Mutational analysis of an antibody Fv designed against a BLUF domain-containing protein

The target was a BLUF domain-containing protein from Blastomonas marina: MERLIYTSEANGRLSGDEVFEIVETSARNNAKRDISGFLIFKDGRFLQLIEGETDSLEVLMQTLERDPRHHSIRTVKRTAANQREFDGWRMRRFNVSDAERHLREIADKIDQPDARATIMPLVEEFLAG

The starting Fv, numbered sequentially along each chain, was: VH: QVQLVQSGAEVKKPGASVKVSCRASGYTEDVSFDSWVRQAPGQGLEWMGWIGLDEDLKDYSQKLQGRVTMTTDTSTNTVYMELRTLQSDDTAVYYCAREGFYFNKNDKLPEIFVWGQGTTVTVSS VL: DVVMTQSPLSLPVTLGQPASISCRSSQSLFNEWRNTRLNWFQQGPGQSPRRLIYKVSNRDSGVPDRFSGSGSGTDFTLKISRVEAEDVGVYYCMQTSGSRFTFGGGTKVEIK

Predicted complex (target, then binder):
């Protein structure tokens, strides 16, 4: 199984309600595909972490690359994973409000110290920029 | 195994609309992108747009934006393409095509790309 | 919009000889995931198209191994190592990398 972190830029047409719909649809679809992760939306930018089997992630990435609601997809990190860190999170949404609480919630969810050391700096960098 | 069956030929007058259906049968893939592609007599293939089956995601070619609408009926596994304000240069064979992907590890099937039989639409006064 | 340019437009071939068809995109189709969505289709006379190649070089199910795809960036090639009578028709490349897809103009393959 793998863990993937990517960023993208929203099309300028997305409202807060549209972001909510994306998250709800992603959660339903990810449950069907045994994919876990989370999504952060800040200042018209997305950061998403997804984890699952390689074939499942490749299909999801194909869908994301074709999605006209965002552009400029950039892979930040792709790593092998021996276990899920975000099991039970089909697509947890975080917004920029209360960022410190969200950072703690994400960090507390991660079981393995090496996974935490890899993931948290990337999330913090995204939120800072 | 996936088969796409389209509705029958249509003859229309300029200014009318046409709605073509495409029904899928067989095992459904986990994710699909259902495109519509047309081919005017003696011409190449022209992509018109796609629609996702399980999500309300779609996009249309820039040329046809505003004249084309694609919809789905998930209860019948059917995709529709409606082209409005027809002109004689819209005379073509209209194909649906499904690109399908699988997540199931136990049935590691290759991705598919299957075409319907085509629907001839003739626009004449 | 990504423009796909095929050459040649017409390709007369001798049975048993190789054939080569070129497709060039106006923008790079490079994908760091090695998931470049460049497809090749064949359309025989009076028939619906069928996919031959996906992701540049992967043969679709049931496609003979005499067909091969290659390329990267903006330049892609379909090769038929030994043309057979059933290979006549029009060949199209197609990019499906972003939300809007485009076909090349087509290459008509005929037996001399």
């Amino acid at each position: 199984m793998e863990r993937l972190i990517y960023t993208s830029e929203a099309n300028g047409r997305l409202s807060g309600d549209e972001v909510f719909e994306i998250v709800e649809t992603s959660a339903r679809n990810n449950a069907k595909r045994d994919i876990s992760g989370f999504l952060i939306f800040k200042d018209g930018r997305f950061l998403q972490l997804i984890e699952g089997e390689t074939d499942s992630l490749e299909v999801l990435m194909q869908t994301l690359e074709r999605d006209p609601r965002h552009h400029s997809i950039r892979t930040v990190k792709r790593t092998a994973a021996n276990q899920r860190e975000f099991d039970g999170w089909r697509m947890r949404r975080f917004n920029v409000s209360d960022a410190e609480r969200h950072l703690r919630e994400i960090a507390d969810k991660i079981d393995q110290p090496d996974a935490r050391a890899t993931i948290m700096p990337l999330v913090e960098e995204f939120l800072a920029g | 195994q996936v088969q796409l069956v389209q509705s029958g030929a249509e003859v229309k007058k300029p200014g009318a609309s046409v709605k073509v259906s495409c029904r899928a049968s067989g095992y459904t893939e986990d994710v699909s992108f259902d495109s519509w592609v047309r081919q005017a007599p003696g011409q190449g293939l022209e992509w018109m747009g796609w629609i996702g089956l399980d999500e309300d995601l779609k996009d249309y070619s820039q040329k046809l934006q505003g004249r084309v609408t694609m919809t789905t009926d998930t209860s019948t596994n059917t995709v529709y393409m409606e082209l409005r304000t027809l002109q004689s240069d819209d005379t073509a064979v209209y194909y649906c095509a499904r690109e399908g992907f699988y997540f199931n590890k136990n049935d590691k099937l290759p991705e598919i790309f299957v075409w319907g039989q085509g629907t001839t639409v003739t626009v004449s006064s | 919009d990504v423009v796909m340019t095929q050459s040649p437009l017409s390709l007369p071939v001798t049975l048993g000889q190789p054939a080569s068809i070129s497709c060039r995109s106006s923008q790079s189709l490079f994908n760091e995931w090695r998931n470049t969505r460049l497809n090749w289709f064949q359309q025989g006379p009076g028939q619906s198209p069928r996919r031959l190649i996906y992701k540049v070089s992967n043969r679709d199910s049931g496609v003979p191994d005499r067909f091969s795809g290659s390329g990267s960036g903006t330049d892609f090639t379909l090769k038929i190592s030994r043309v057979e009578a059933e290979d006549v028709g029009v060949y199209y490349c197609m990019q499906t990398s972003g939300s809007r897809f485009t076909f090349g103009g087509g290459t008509k393959v005929e037996i001399k």

All structures and binding effects described here were predicted by computation, and none was measured.

The first variant combined light W33F and G98R. In CDR-L1, W33 had packed against target L4, M61 and R78 and hydrogen-bonded to T75, while G98 in CDR-L3 only grazed target E65 and R66. The variant scored far below the starting design and gave no reliable pose. Phenylalanine cannot donate tryptophan's hydrogen bond, and an arginine near R66 may have been repelled.

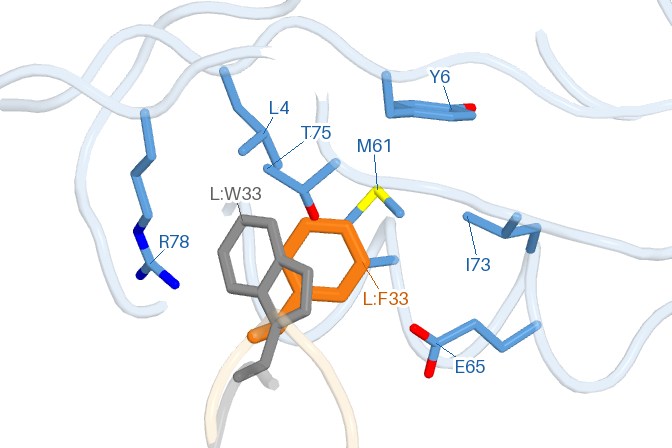
Light W33F near target L4, M61, T75 and R78, with the old side chain gray, the new one orange and target residues blue. In every panel, a dashed line is a polar contact in that particular model; the text counts only contacts that most of the models share.

Heavy D30Y and K108N altered a CDR-H1 residue without steady contacts and a CDR-H3 lysine salt-bridged to target D55. The predicted effect was strongly negative, and the binding mode became uncertain. Either the lost charge pair or the added bulk could have been responsible.

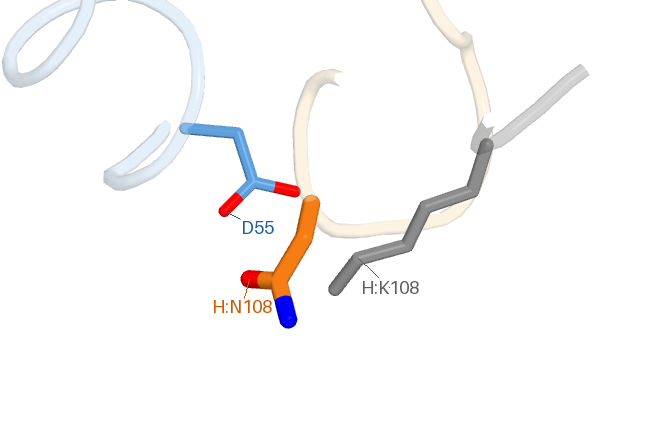
Heavy K108N beside target D55, overlaid on the parent's pose.

Heavy F103Y was paired with light R37L. In CDR-H3, F103 had rested on target R33 and V59; in CDR-L1, R37 had packed against and hydrogen-bonded to target Q62, close to the like-charged R66. This variant scored level with the parent and was not kept. Tyrosine added packing and a backbone hydrogen bond with target S56, while leucine retained only the Q62 packing, so gains and losses may have cancelled.

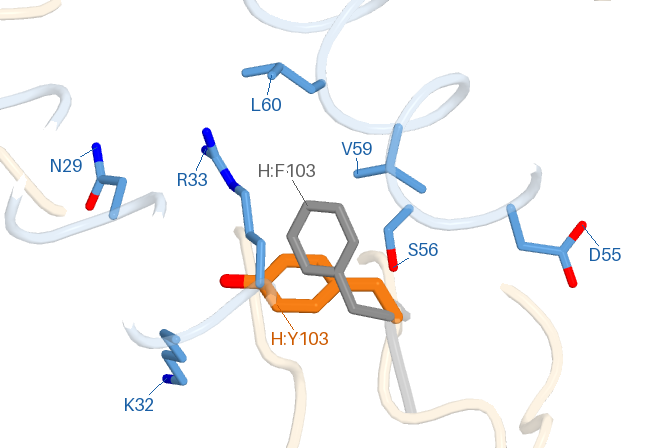
Heavy F103Y near target R33, S56 and V59.

Heavy V31G and F33I changed two CDR-H1 residues, the valine lying against target V59 and the phenylalanine against T63 and R66. The variant underperformed badly in silico and could not be placed reliably. Both mutations probably removed useful nonpolar surface from against the target helix.

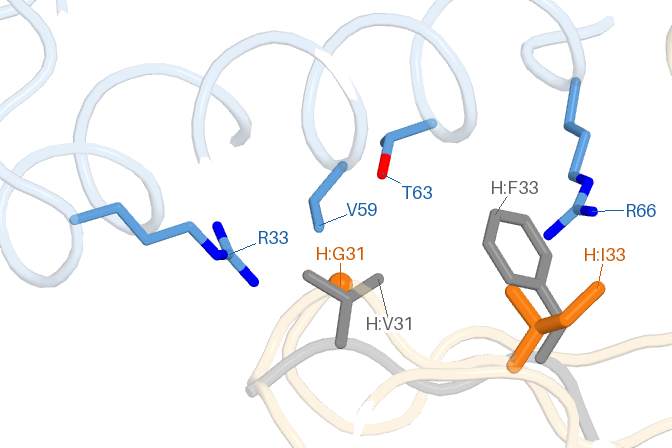
Heavy V31G and F33I near target V59, T63 and R66.

Heavy E55Y replaced a CDR-H2 glutamate with no stable contact, and heavy F103I replaced the ring on target R33 and V59. The variant was predicted to bind better and became the parent. Y55 packed against target S26, N29, L60 and T63 and hydrogen-bonded to N30, while I103 kept the old contacts and added D55 and S56. Heavy D54 gained a salt bridge to target R33, and heavy K108 lost its own to D55. Tyrosine plausibly suited this partly polar patch, although neither mutation was tested alone.

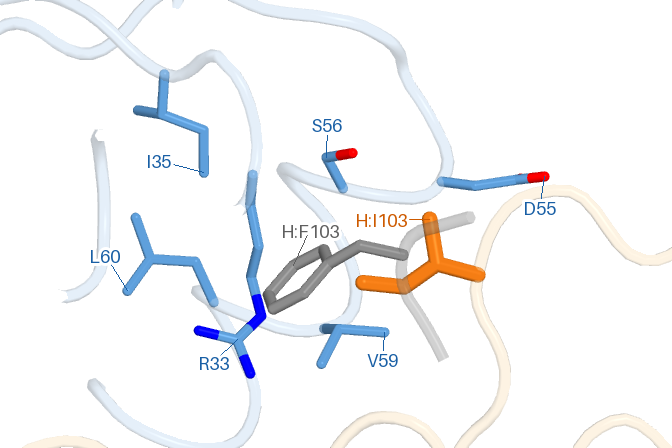
Heavy F103I near target R33, D55, S56 and V59.

Heavy D54T and light R37M changed the residues that bridged to target R33 and hydrogen-bonded to Q62, respectively. The modelled interaction got weaker. Threonine merely brushed target N29 and R33, methionine found no steady partner, and light W33 shifted from target Y6, L64 and I73 toward E58 and R78. Losing two polar links was the likely cost.

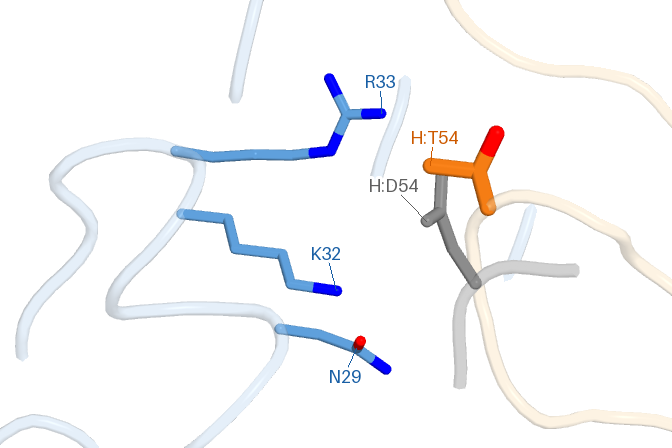
Heavy D54T near target N29 and R33.

Heavy D56G in CDR-H2 and Y102P in CDR-H3 replaced residues that scarcely reached target T25 and V59. The predicted effect was neutral, and the parent stood. Neither new residue held a contact; light T96 gained hydrogen bonds to target R66 as heavy I103 lost D55 and S56. Both mutated positions appeared peripheral.

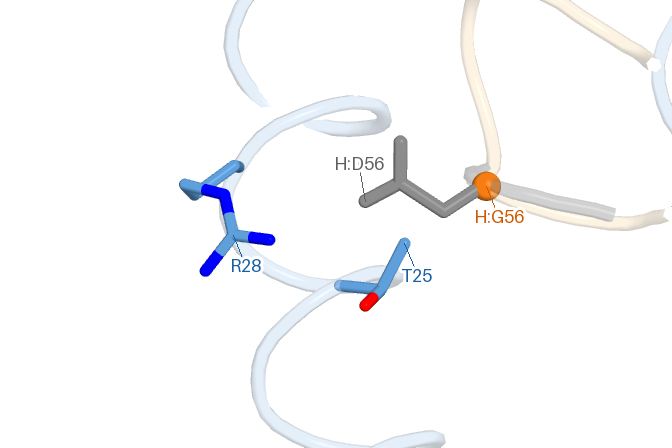
Heavy D56G near target T25 and R28.

Heavy Y55M and light R37G replaced the tyrosine spanning target S26, N29, N30, L60 and T63 and the arginine bonded to Q62. The variant scored below the parent. Methionine reached only T63 and glycine had no lasting contact, suggesting that the smaller footprint was costly.

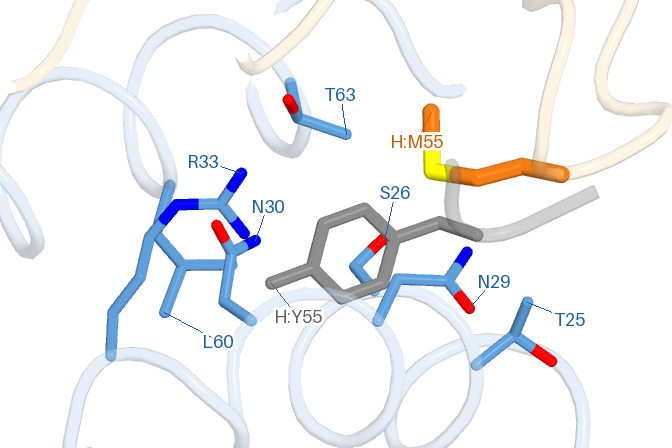
Heavy Y55M near target S26, N29, N30, L60 and T63.

Heavy F33P changed the ring on target T63 and R66, and light N35G a CDR-L1 residue at the fringe of Q62 and E65. This variant was predicted to bind much worse. Proline kept only R66, and glycine made no steady contact. Heavy D30, V31 and I103 also lost contacts with target R33 or V59, so proline may have distorted CDR-H1 and its surroundings.

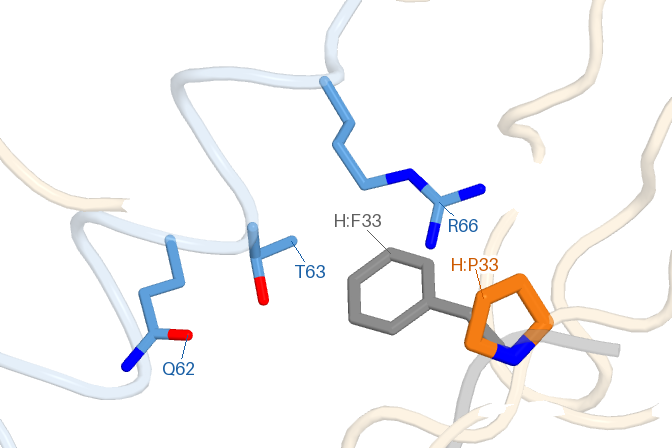
Heavy F33P near target T63 and R66.

Heavy N104K, at a CDR-H3 position without stable contacts, accompanied light R37V, at the hydrogen bond to target Q62. The variant underperformed in silico. Neither new side chain engaged the target, and light W33 again left Y6, L64 and I73. Losing all contact with Q62 at light 37, which the earlier leucine had avoided, probably contributed.

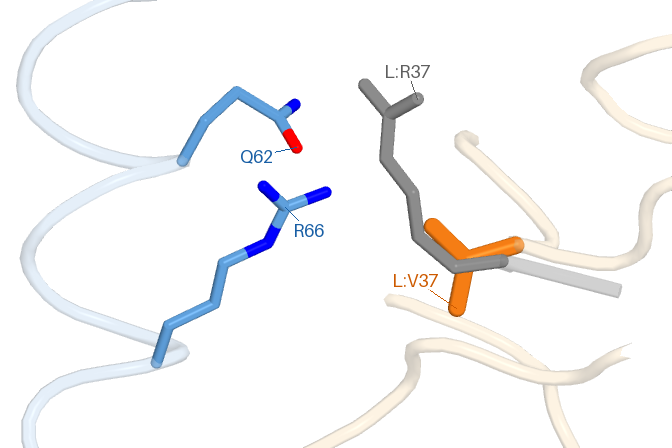
Light R37V near target Q62 and R66.

Heavy Y55L and E99Y changed the tyrosine lying between target N29 and T63 and the CDR-H3 glutamate salt-bridged to R66. The predicted effect was severely negative, with no dependable pose. Leucine offered neither ring nor hydroxyl, and tyrosine could not balance the charge of R66; either loss might have sufficed.

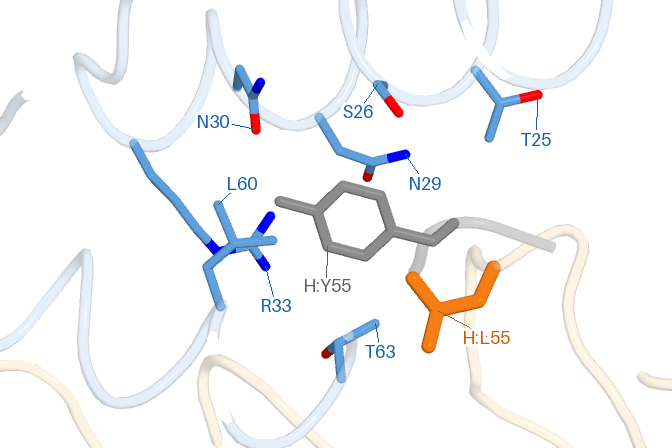
Heavy Y55L near target N29, N30, L60 and T63, overlaid on the parent's pose.

Heavy D54E lengthened the acid paired with target R33, while light F101L changed a CDR-L3 ring packed on R66. The variant was predicted to bind worse. Glutamate made a backbone hydrogen bond with target N29 instead of the salt bridge, and leucine lost R66. New links from heavy E111 to target Q62 and light R37 to E65 apparently did not compensate.

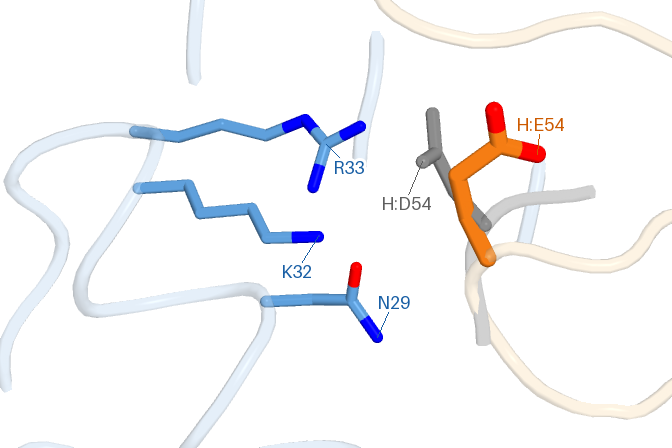
Heavy D54E near target N29 and R33.

Heavy E99Q and I103K altered the salt-bridge partner of target R66 and the residue packed among R33, D55, S56 and V59. The variant scored far below the parent and had no convincing pose. Both replacements of E99 had removed its charge, suggesting that it mattered, although lysine beside target R33 may also have been unfavorable.

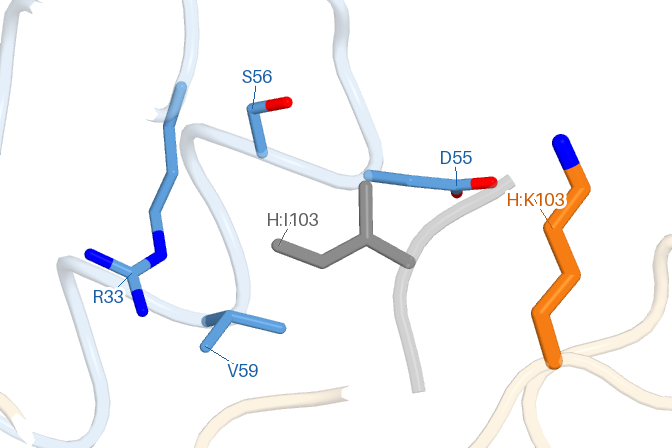
Heavy I103K near target R33, D55, S56 and V59, overlaid on the parent's pose.

Light R37S and S99D changed the arginine bonded to target Q62 and a CDR-L3 serine against P68. The modelled interaction got much weaker. S37 had no steady contact, and D99 packed against target R66 and P68 without forming a salt bridge. An acid near target D67 may have been unwelcome, but the contacts did not explain so large a drop.

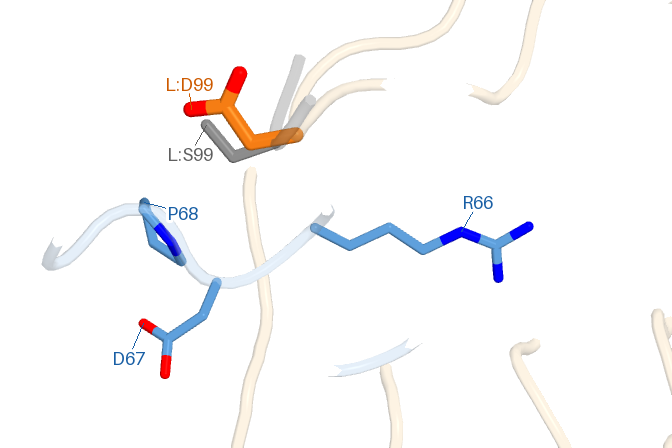
Light S99D near target R66, D67 and P68.

Heavy Y55M returned with heavy L57F, changing the broadly packed tyrosine and a CDR-H2 leucine on target D67. The predicted effect was strongly negative. Methionine again reached only target T63, while phenylalanine touched D67 and P68. The added contact apparently could not replace the tyrosine's, and the larger ring may itself have crowded the loop.

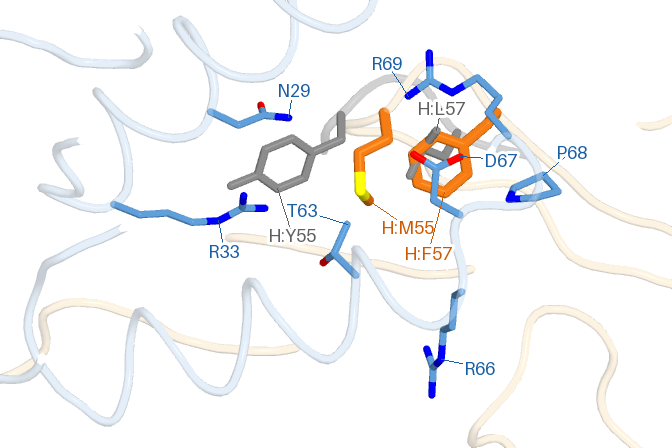
Heavy Y55M and L57F near target N29, T63, D67 and P68.

Light T96Y and S99W enlarged two CDR-L3 residues, one just reaching target R66 and the other resting on P68. The variant was predicted to bind far worse. Y96 made no stable contact, whereas W99 packed against target Q62, E65 and R66 and hydrogen-bonded to E65. The pose shifted, separating heavy F33 from target T63 and heavy D54 from R33, probably because the added bulk did not fit the original arrangement.

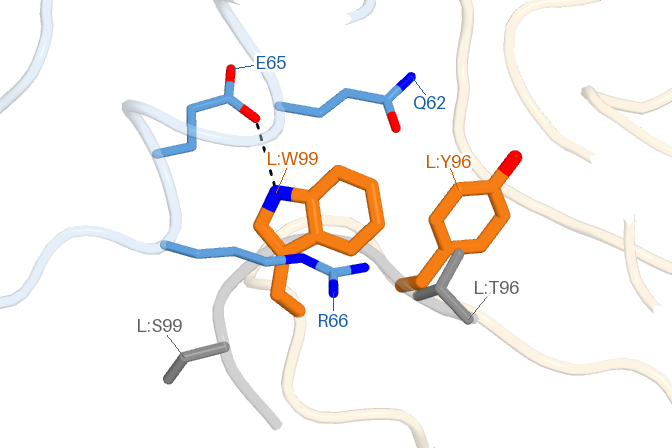
Light S99W and T96Y near target Q62, E65 and R66, with the parent overlaid on the new pose.

Light E32S and W33Y changed neighbors in CDR-L1. E32 had packed against target R74 and T75, W33 against L4, Y6, M61, L64, E65 and I73, and both had hydrogen-bonded to T75. The variant outperformed the parent in silico and replaced it. Serine kept the bonds to T75. Tyrosine packed against target L4, E58, M61 and R78, hydrogen-bonded to E2, and made backbone hydrogen bonds with T75 and R78, while light R34 gained a salt bridge to E2. A ring with a polar tip, which the earlier phenylalanine lacked, may have suited this site, though the serine's share was not separable.

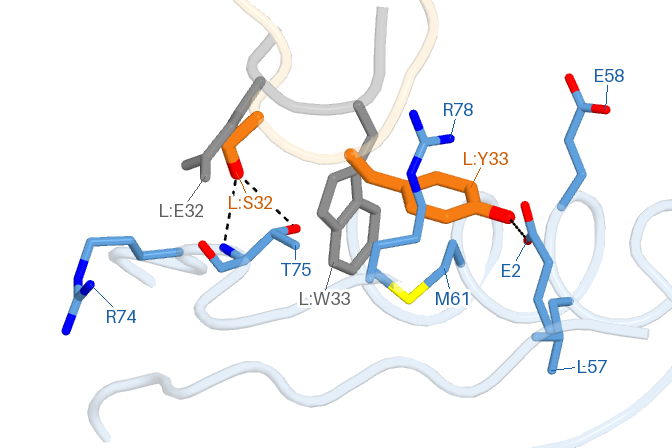
Light W33Y and E32S near target E2, E58, M61, T75 and R78.

This variant, carrying heavy E55Y and F103I and light E32S and W33Y, was the best overall and scored above the starting design, with moderate confidence in its modelled interface: VH: QVQLVQSGAEVKKPGASVKVSCRASGYTEDVSFDSWVRQAPGQGLEWMGWIGLDYDLKDYSQKLQGRVTMTTDTSTNTVYMELRTLQSDDTAVYYCAREGFYINKNDKLPEIFVWGQGTTVTVSS VL: DVVMTQSPLSLPVTLGQPASISCRSSQSLFNSYRNTRLNWFQQGPGQSPRRLIYKVSNRDSGVPDRFSGSGSGTDFTLKISRVEAEDVGVYYCMQTSGSRFTFGGGTKVEIK

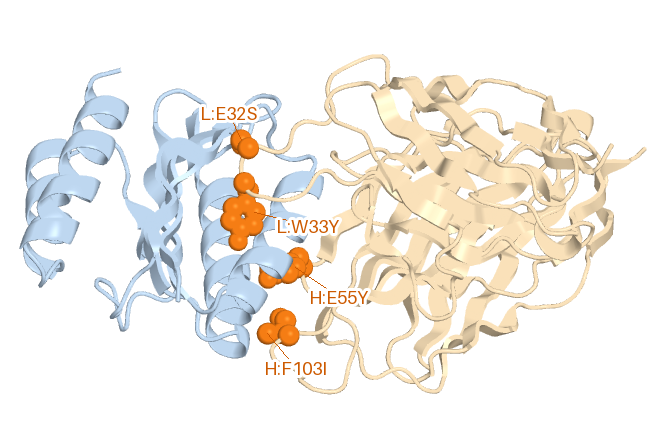
The final complex, with the target pale blue, the binder pale orange and side chains that differ from the start as orange spheres.

Although paired mutations left individual contributions uncertain, the predictions favored enclosing target R66 with an acid at heavy 99 and aromatic rings at heavy 33, heavy 50 and light 101. Along the helices, they favored tyrosine at heavy 55 against target N29, R33, L60 and T63, aspartate at heavy 54, and nonpolar residues at heavy 31, 101 and 103 around target V59. At the strands, they favored serine at light 32 bonded to target T75 and tyrosine at light 33 reaching E2. Arginine at light 37 held target Q62 and, in the final model, bridged to E58; only leucine replaced it without a predicted loss. The predictions disfavored variants that removed the charge at heavy 99, gave up the rings at heavy 33 or 55, left light 37 without a partner, or added bulk or charge to CDR-L3 beside target R66.